Researcher: Which surface of the target does this nanobody cover? The target is a Cupriavidus RelE/ParE family toxin, from a type II toxin-antitoxin system.

Target sequence: MALRLKLRPAARGDADAAQDWYDDAAPGLGEAFTDELLSVLAFLAEHPSVGSRRYAHLLPDESLRVWSLDRFPFLVFYRVSGAVLDVVRILHERRDIVASLIAH

Starting nanobody: QLQLVESGGGLVQAGGSLRLSCTASGSVSRMGWFRQGPGKEREFVASISVYRGITYYADSVKGRFTISRDNAKNTLYLQMNSLKSEDTAVYYCAARPAGPGSSPNYHWGKGTRVTVSS

Folding the sequences together gives this model.
């Protein structure tokens, strides 16, 4: 049974910024990014335990999981909160992950 | 319609090895293996992304199982070494179709049974 998807404002901003960047880079690339992102989010809502716990220690309850996109070098940071897939951030894999997650 | 055909299951003694295969009939964006043991819920085993080859493994199989893919044959493999009795399960191949308008849902194979005896 799929969890209900919730994008935090920061995560929505992350996704919008990435789409805009790829739209500027080439025609159709932003749409391709968003298509893959939505597919990944649907998958995670259905199978939330697949994500790596590599960064779990950055939240007090150690709930944070991470999952990568395939074509685009982005990571989806999320946690499970009841029946909700709580999407915390969507970050380029080369960013300072710790600094980005703490700054929310 | 995307079809997934698993093979390679069977009976093996603890400490032994098996290699599972799954061939997809169409374009996929990510493939993986899930398993369901007796009286248990289906659980994630491993996945590989098609474009960049990024792999994830459940903690219970890390170091013992290796997921891989032959892009030319559109075939997913799971090399299972150092098998334990707790690895006994029906193993399901799962994949997402690729391309515009593709369903966000996973498609599932019928599964292949792996039995690990003491």
């Amino acid at each position: 049974m799929a969890l209900r998807l919730k994008l935090r404002p920061a995560a929505r901003g992350d996704a919008d910024a990435a789409q805009d960047w790829y739209d500027d880079a080439a025609p159709g690339l932003g749409e391709a990014f968003t298509d893959e992102l939505l597919s990944v989010l649907a998958f995670l809502a259905e199978h939330p335990s697949v994500g790596s716990r590599r960064y779990a220690h950055l939240l007090p309850d150690e709930s944070l999981r991470v999952w990568s996109l395939d074509r685009f070098p982005f990571l989806v940071f999320y946690r499970v909160s009841g029946a909700v897939l709580d999407v915390v951030r969507i970050l380029h894999e080369r960013r300072d992950i710790v600094a980005s997650l703490i700054a929310h | 319609q995307l079809q997934l055909v698993e093979s390679g299951g069977g009976l093996v003694q603890a400490g032994g090895s098996l290699r599972l295969s799954c061939t997809a009939s169409g374009s996929v964006s990510r493939m993986g293996w899930f398993r369901q043991g007796p009286g248990k819920e289906r659980e994630f085993v491993a996945s590989i992304s098609v474009y960049r080859g990024i792999t994830y493994y459940a903690d219970s199989v890390k170091g013992r199982f290796t997921i891989s893919r032959d892009n030319a044959k559109n075939t997913l493999y799971l090399q299972m070494n150092s098998l334990k009795s707790e690895d006994t399960a029906v193993y399901y191949c799962a994949a997402r179709p690729a391309g515009p308008g593709s369903s966000p849902n996973y498609h599932w194979g019928k599964g292949t049974r792996v039995t690990v005896s003491s």

Modeller: It covers the target's helix bearing Ser39, Phe43 and Glu46, nearby His47, a strand with Trp67 and Ser68, and the loop around Asp70. Numbering is sequential along each chain, with no antibody scheme. All structures and binding effects here are computed, and none is measured.

Researcher: What happens with the binder's tyrosine 51 to glutamine, in CDR2, plus nearby tyrosine 56 to histidine?

Modeller: Predicted binding is reduced. In the starting design, our baseline, Tyr51 rests against target Asp70 and Arg71, while Tyr56 lies on target Ser52 and Trp67 and hydrogen-bonds to Ser68. The mutant has no reliable pose, so its contacts are unknown.

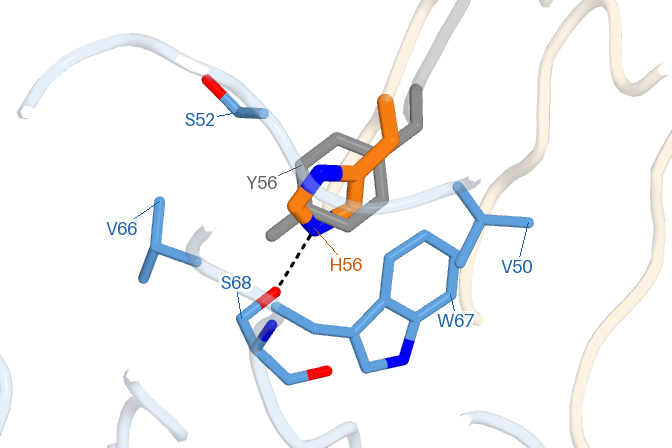
Tyrosine 56 to histidine near target Ser52, Trp67 and Ser68, with the old side chain gray, the new orange and target residues blue. The close-ups each come from a single predicted structure, whose polar contacts are dashed; only those that persist from model to model count as bonds in the text.

Researcher: And tyrosine 56 to threonine with tyrosine 106 to arginine, in CDR3?

Modeller: This is a poorer predicted binder, with no dependable placement. Baseline Tyr56 meets target Trp67 and Tyr106 meets target Phe43, so losing either aromatic contact could be responsible.

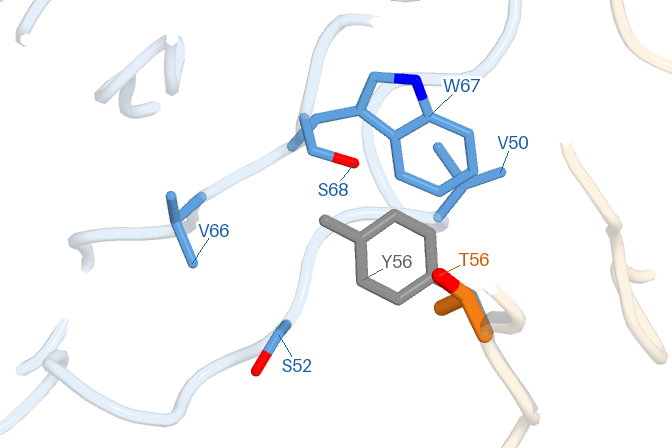
Tyrosine 56 to threonine, overlaid on the baseline pose near target Ser52 and Trp67.

Researcher: What about arginine 30 to lysine, in CDR1, with tyrosine 51 to asparagine?

Modeller: The modelled interaction gets weaker. Arg30 leans on target Trp67 and hydrogen-bonds to the Ser68 backbone. Lysine keeps the charge with less reach, and asparagine removes the ring beside target Arg71, but the uncertain pose leaves the cause open.

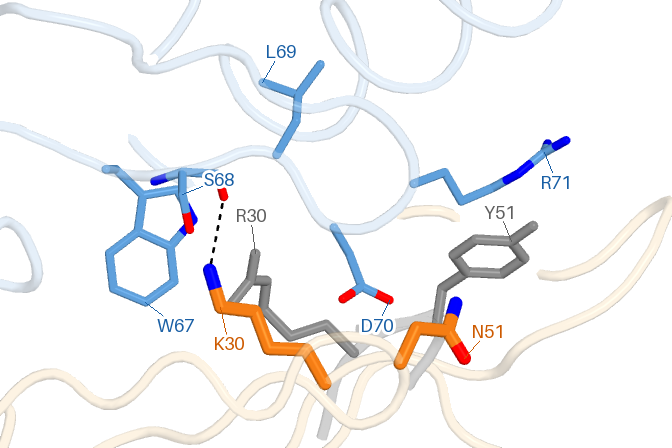
Arginine 30 to lysine and tyrosine 51 to asparagine, along target Trp67 through Arg71.

Researcher: How does arginine 30 to valine fare with tyrosine 56 to aspartate?

Modeller: It gives a predicted loss, and no trustworthy pose. Both original side chains touch target Trp67. A short, charged aspartate probably suits that ring poorly, though its effect is not isolated.

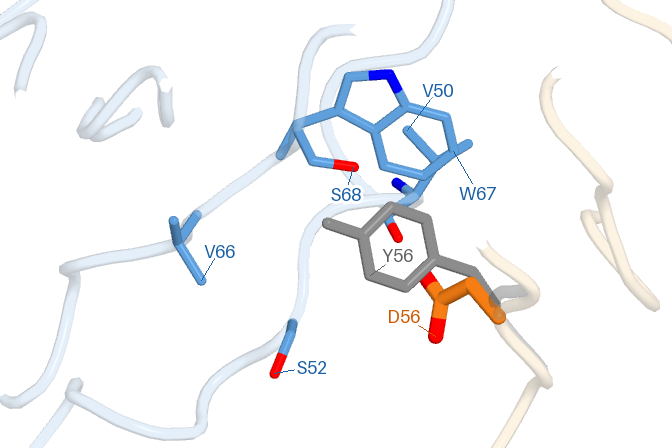
Tyrosine 56 to aspartate, overlaid on the baseline pose near target Trp67 and Ser68.

Researcher: And arginine 30 to asparagine with tyrosine 51 to tryptophan?

Modeller: Predicted binding is essentially unchanged, so the baseline stays. Asn30 only grazes target Trp67, while Trp51 keeps the backbone hydrogen bond to target Asp70 and the packing against Asp70 and Arg71. A hydrogen bond to target Ser68 passes from binder Tyr56 to Arg52. Arg30's contacts therefore look dispensable.

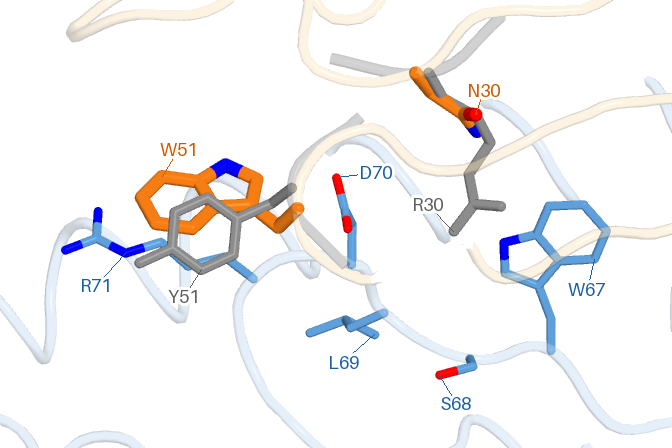
Tyrosine 51 to tryptophan and arginine 30 to asparagine, beside target Trp67, Asp70 and Arg71.

Researcher: What of asparagine 105 to serine with tyrosine 106 to phenylalanine?

Modeller: That is a predicted gain, and both enter the baseline. Asn105 hardly reaches target Glu46, whereas Ser105 hydrogen-bonds to it. Phe106, lacking tyrosine's hydroxyl, keeps target Phe43 and adds His47. The hydrogen bond to target Ser68 again shifts from binder Tyr56 to Arg52. Either mutation could supply the benefit.

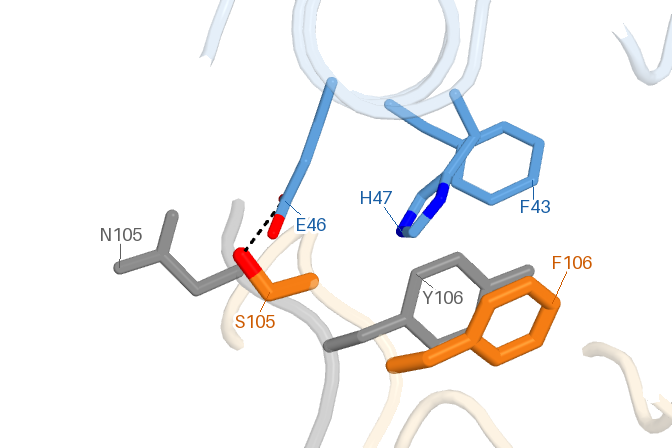
Tyrosine 106 to phenylalanine and asparagine 105 to serine, with target Phe43, Glu46 and His47.

Researcher: What does arginine 52 to asparagine do, in CDR2?

Modeller: Predicted binding is sharply reduced. Arg52 forms a salt bridge with target Glu93 and hydrogen-bonds to target Ser68 and the backbones of Leu69, Asp70 and Phe72. Short, neutral asparagine presumably cannot span that network, and the mutant finds no convincing pose.

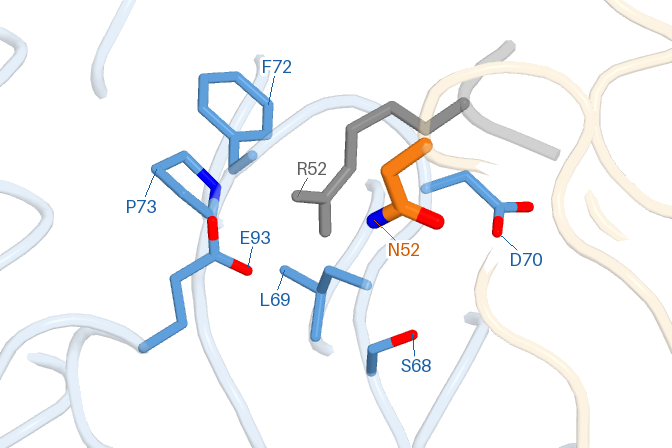
Arginine 52 to asparagine, among target Ser68, Asp70, Phe72 and Glu93.

Researcher: And tyrosine 56 to methionine with phenylalanine 106 to valine?

Modeller: A large predicted loss follows, with the placement unresolved. The rings facing target Trp67, Phe43 and His47 are gone. Both replacements are hydrophobic, which suggests that shape matters at one or both positions.

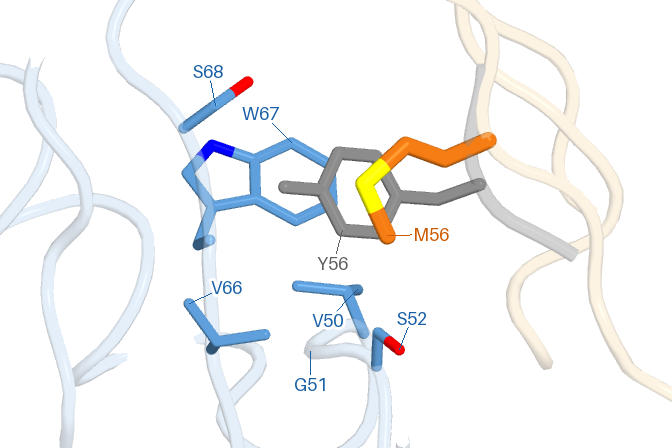
Tyrosine 56 to methionine, near target Ser52, Trp67 and Ser68.

Researcher: How about arginine 30 to serine with tyrosine 51 to isoleucine?

Modeller: This is a better predicted binder and becomes the baseline. Ser30 gives up target Trp67 and makes no lasting contact. Ile51 retains tyrosine's backbone hydrogen bond to target Asp70 and its packing on Asp70 and Arg71. These contacts do not explain the gain.

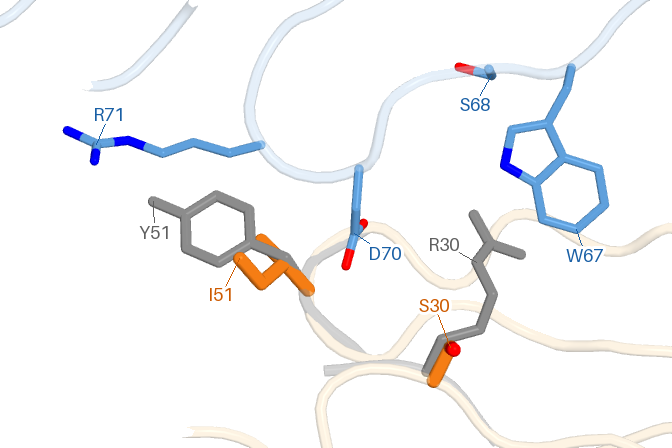
Tyrosine 51 to isoleucine and arginine 30 to serine, with target Trp67, Asp70 and Arg71.

Researcher: And isoleucine 51 to arginine with arginine 96 to phenylalanine, in CDR3?

Modeller: The modelled interaction gets much weaker, and the pose is unreliable. Arg96 hydrogen-bonds to target Ser39 and lies against Phe43, and a phenylalanine side chain cannot make that bond. Arg51 also brings positive charge toward target Arg71, so this pair alone cannot locate the cause.

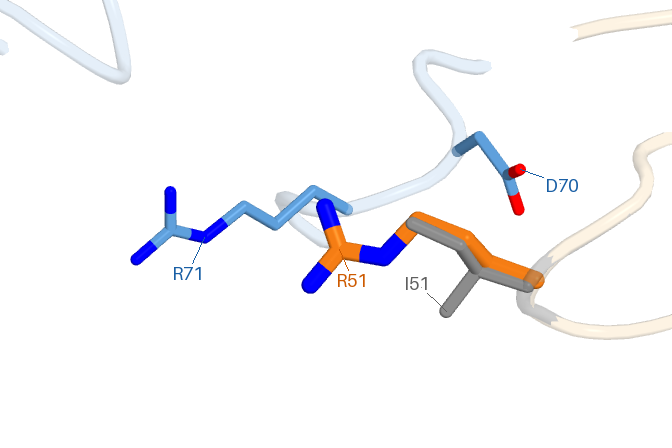
Isoleucine 51 to arginine, overlaid on the baseline pose beside target Asp70 and Arg71.

Researcher: What about the binder's valine 50 to lysine with arginine 52 to valine?

Modeller: It is a far poorer predicted binder, lacking a clear pose. Binder Val50 holds target Asp70 through a backbone hydrogen bond, which lysine could keep. Valine cannot replace Arg52's salt bridge or side-chain hydrogen bonds, the likelier problem.

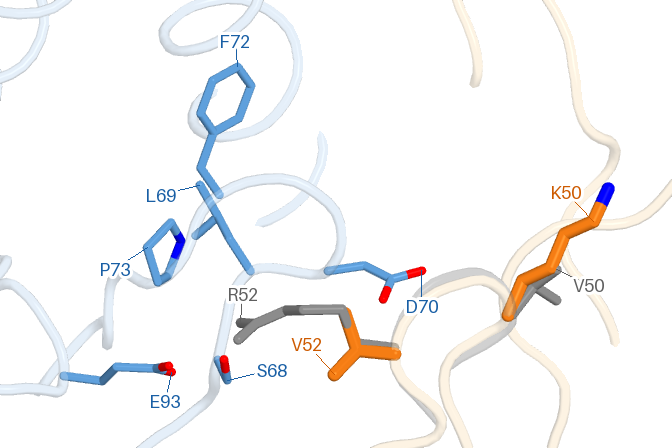
Arginine 52 to valine and valine 50 to lysine, overlaid on the baseline pose near target Asp70 and Glu93.

Researcher: And isoleucine 51 to arginine with serine 105 to histidine?

Modeller: Predicted binding is about the same, and neither is kept. Arg51 preserves isoleucine's contacts despite the like charge of target Arg71. His105 keeps the hydrogen bond to target Glu46 and adds packing there. Since Arg51 is tolerated here, its earlier pairing probably suffers from losing Arg96.

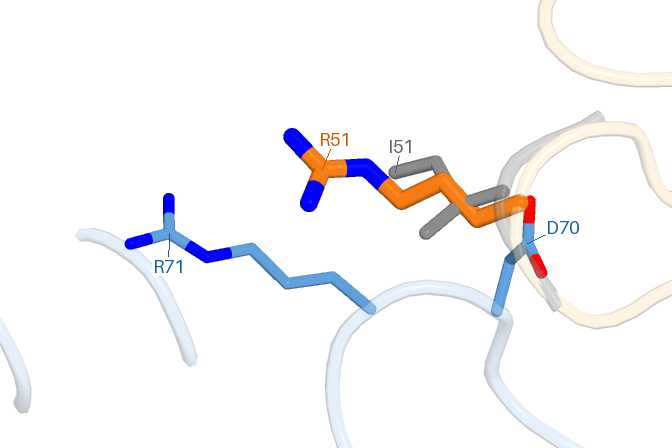
Isoleucine 51 to arginine, next to target Asp70 and Arg71.

Researcher: What comes of arginine 52 to asparagine with phenylalanine 106 to tyrosine?

Modeller: The predicted loss is large, with no settled pose. Tyr106 may forfeit phenylalanine's contact with target His47, but Asn52 alone already causes a large loss, so the missing network around target Asp70 probably dominates.

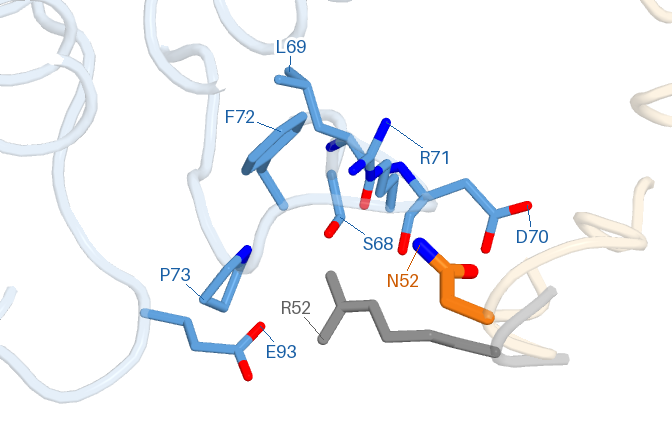
Arginine 52 to asparagine, overlaid on the baseline pose among target Asp70, Phe72 and Glu93.

Researcher: And arginine 52 to lysine with tyrosine 56 to histidine?

Modeller: Predicted binding is greatly reduced, and the new contacts are uncertain. Lysine could pair with target Glu93, but lacks arginine's flat fan of hydrogen-bond donors for the loop backbone. Replacing Tyr56 against target Trp67 may contribute too.

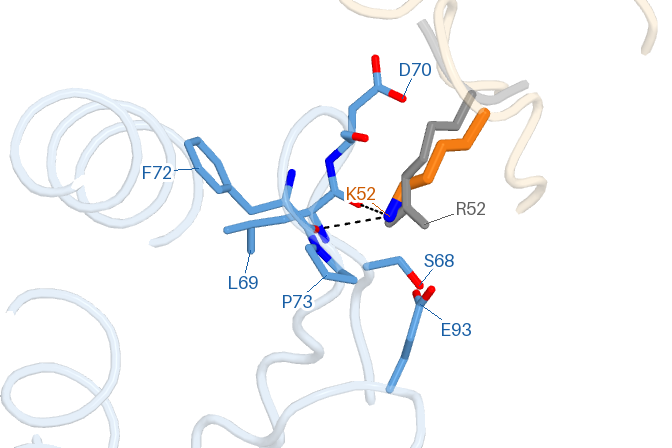
Arginine 52 to lysine, with target Leu69, Asp70, Phe72 and Glu93.

Researcher: What does the binder's valine 50 to lysine do alone?

Modeller: The modelled interaction gets stronger, and Lys50 joins the baseline. Its backbone hydrogen bond to target Asp70 persists, and binder Arg96 gains one to the target's Ser39 backbone. Attraction to acidic Asp70 might help, though no salt bridge appears. This also points to Val52 as the liability in the earlier pair.

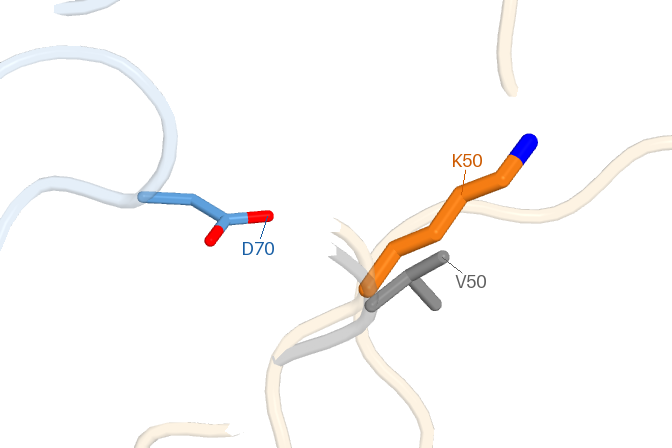
Valine 50 to lysine, beside target Asp70.

Researcher: How about arginine 96 to tyrosine with phenylalanine 106 to tyrosine?

Modeller: That is a much poorer predicted binder, with no credible pose. Both baseline residues touch target Phe43, and Arg96 also hydrogen-bonds to target Ser39. The starting design accommodates Tyr106, so losing Arg96 is the more plausible cause.

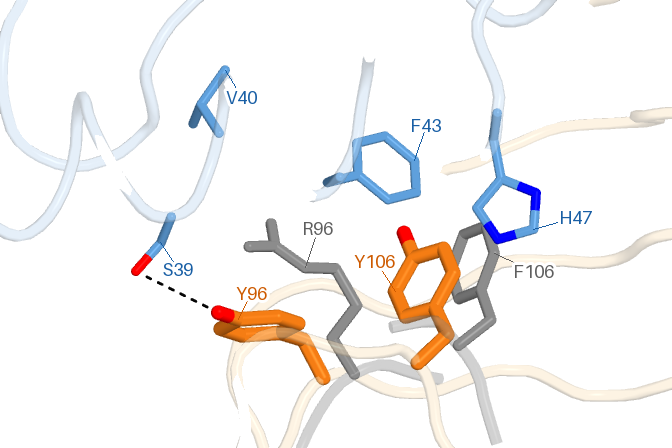
Arginine 96 to tyrosine and phenylalanine 106 to tyrosine, near target Ser39, Phe43 and His47.

Researcher: And serine 47 to threonine, just before CDR2, with proline 104 to methionine, in CDR3?

Modeller: Predicted binding is reduced, so neither is kept. Thr47 sits against target Trp67, which serine only brushes. Met104 keeps proline's contacts with target Ser39 and Ala42 but loses Phe43. That loss, or a more flexible loop, may be responsible, though the mutations are not separated.

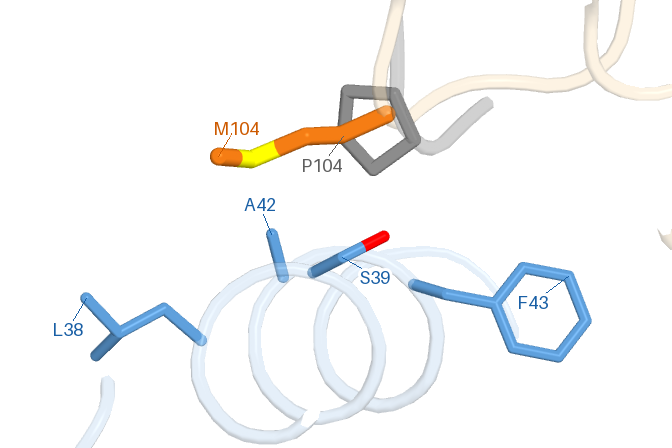
Proline 104 to methionine, with target Ser39, Ala42 and Phe43.

Researcher: Which design is best overall?

Modeller: The one combining arginine 30 to serine, valine 50 to lysine, tyrosine 51 to isoleucine, asparagine 105 to serine and tyrosine 106 to phenylalanine. It is a far better predicted binder than the start, with a confidently modelled interface.

Its sequence: QLQLVESGGGLVQAGGSLRLSCTASGSVSSMGWFRQGPGKEREFVASISKIRGITYYADSVKGRFTISRDNAKNTLYLQMNSLKSEDTAVYYCAARPAGPGSSPSFHWGKGTRVTVSS

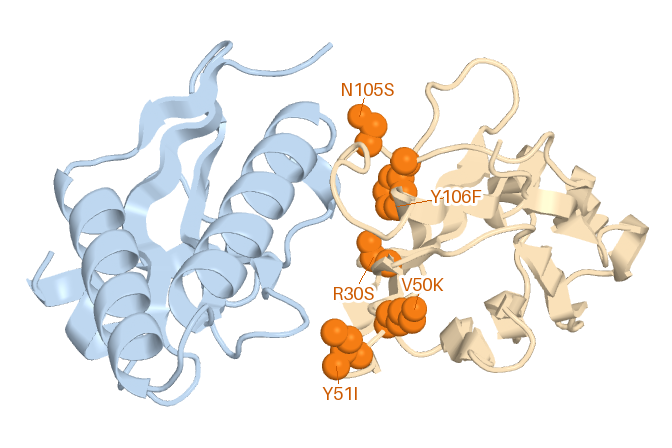
The final complex, with the target pale blue, the binder pale orange and side chains that differ from the start as orange spheres.

Researcher: What does this target want from a binder?

Modeller: At the target's Asp70 loop and Glu93, the predictions favor binder Arg52, with its reach, charge and hydrogen-bond donors. Binder positions 50 and 51 hold Asp70 through their backbones and allow more variety, with lysine and isoleucine in the best design. Position 30 can be small.

Along the target helix, they favor binder Arg96 at Ser39, compact Pro104 against Ala42 and Phe43, a hydrogen-bonding residue at 105 for Glu46, and Phe106 against Phe43 and His47. Over target Trp67, they favor keeping Tyr56.

Above all, they argue against replacing Arg52. They also discourage an aromatic residue at 96, a nonaromatic one at 106 and substitutions at 56, although that evidence comes only from paired mutations.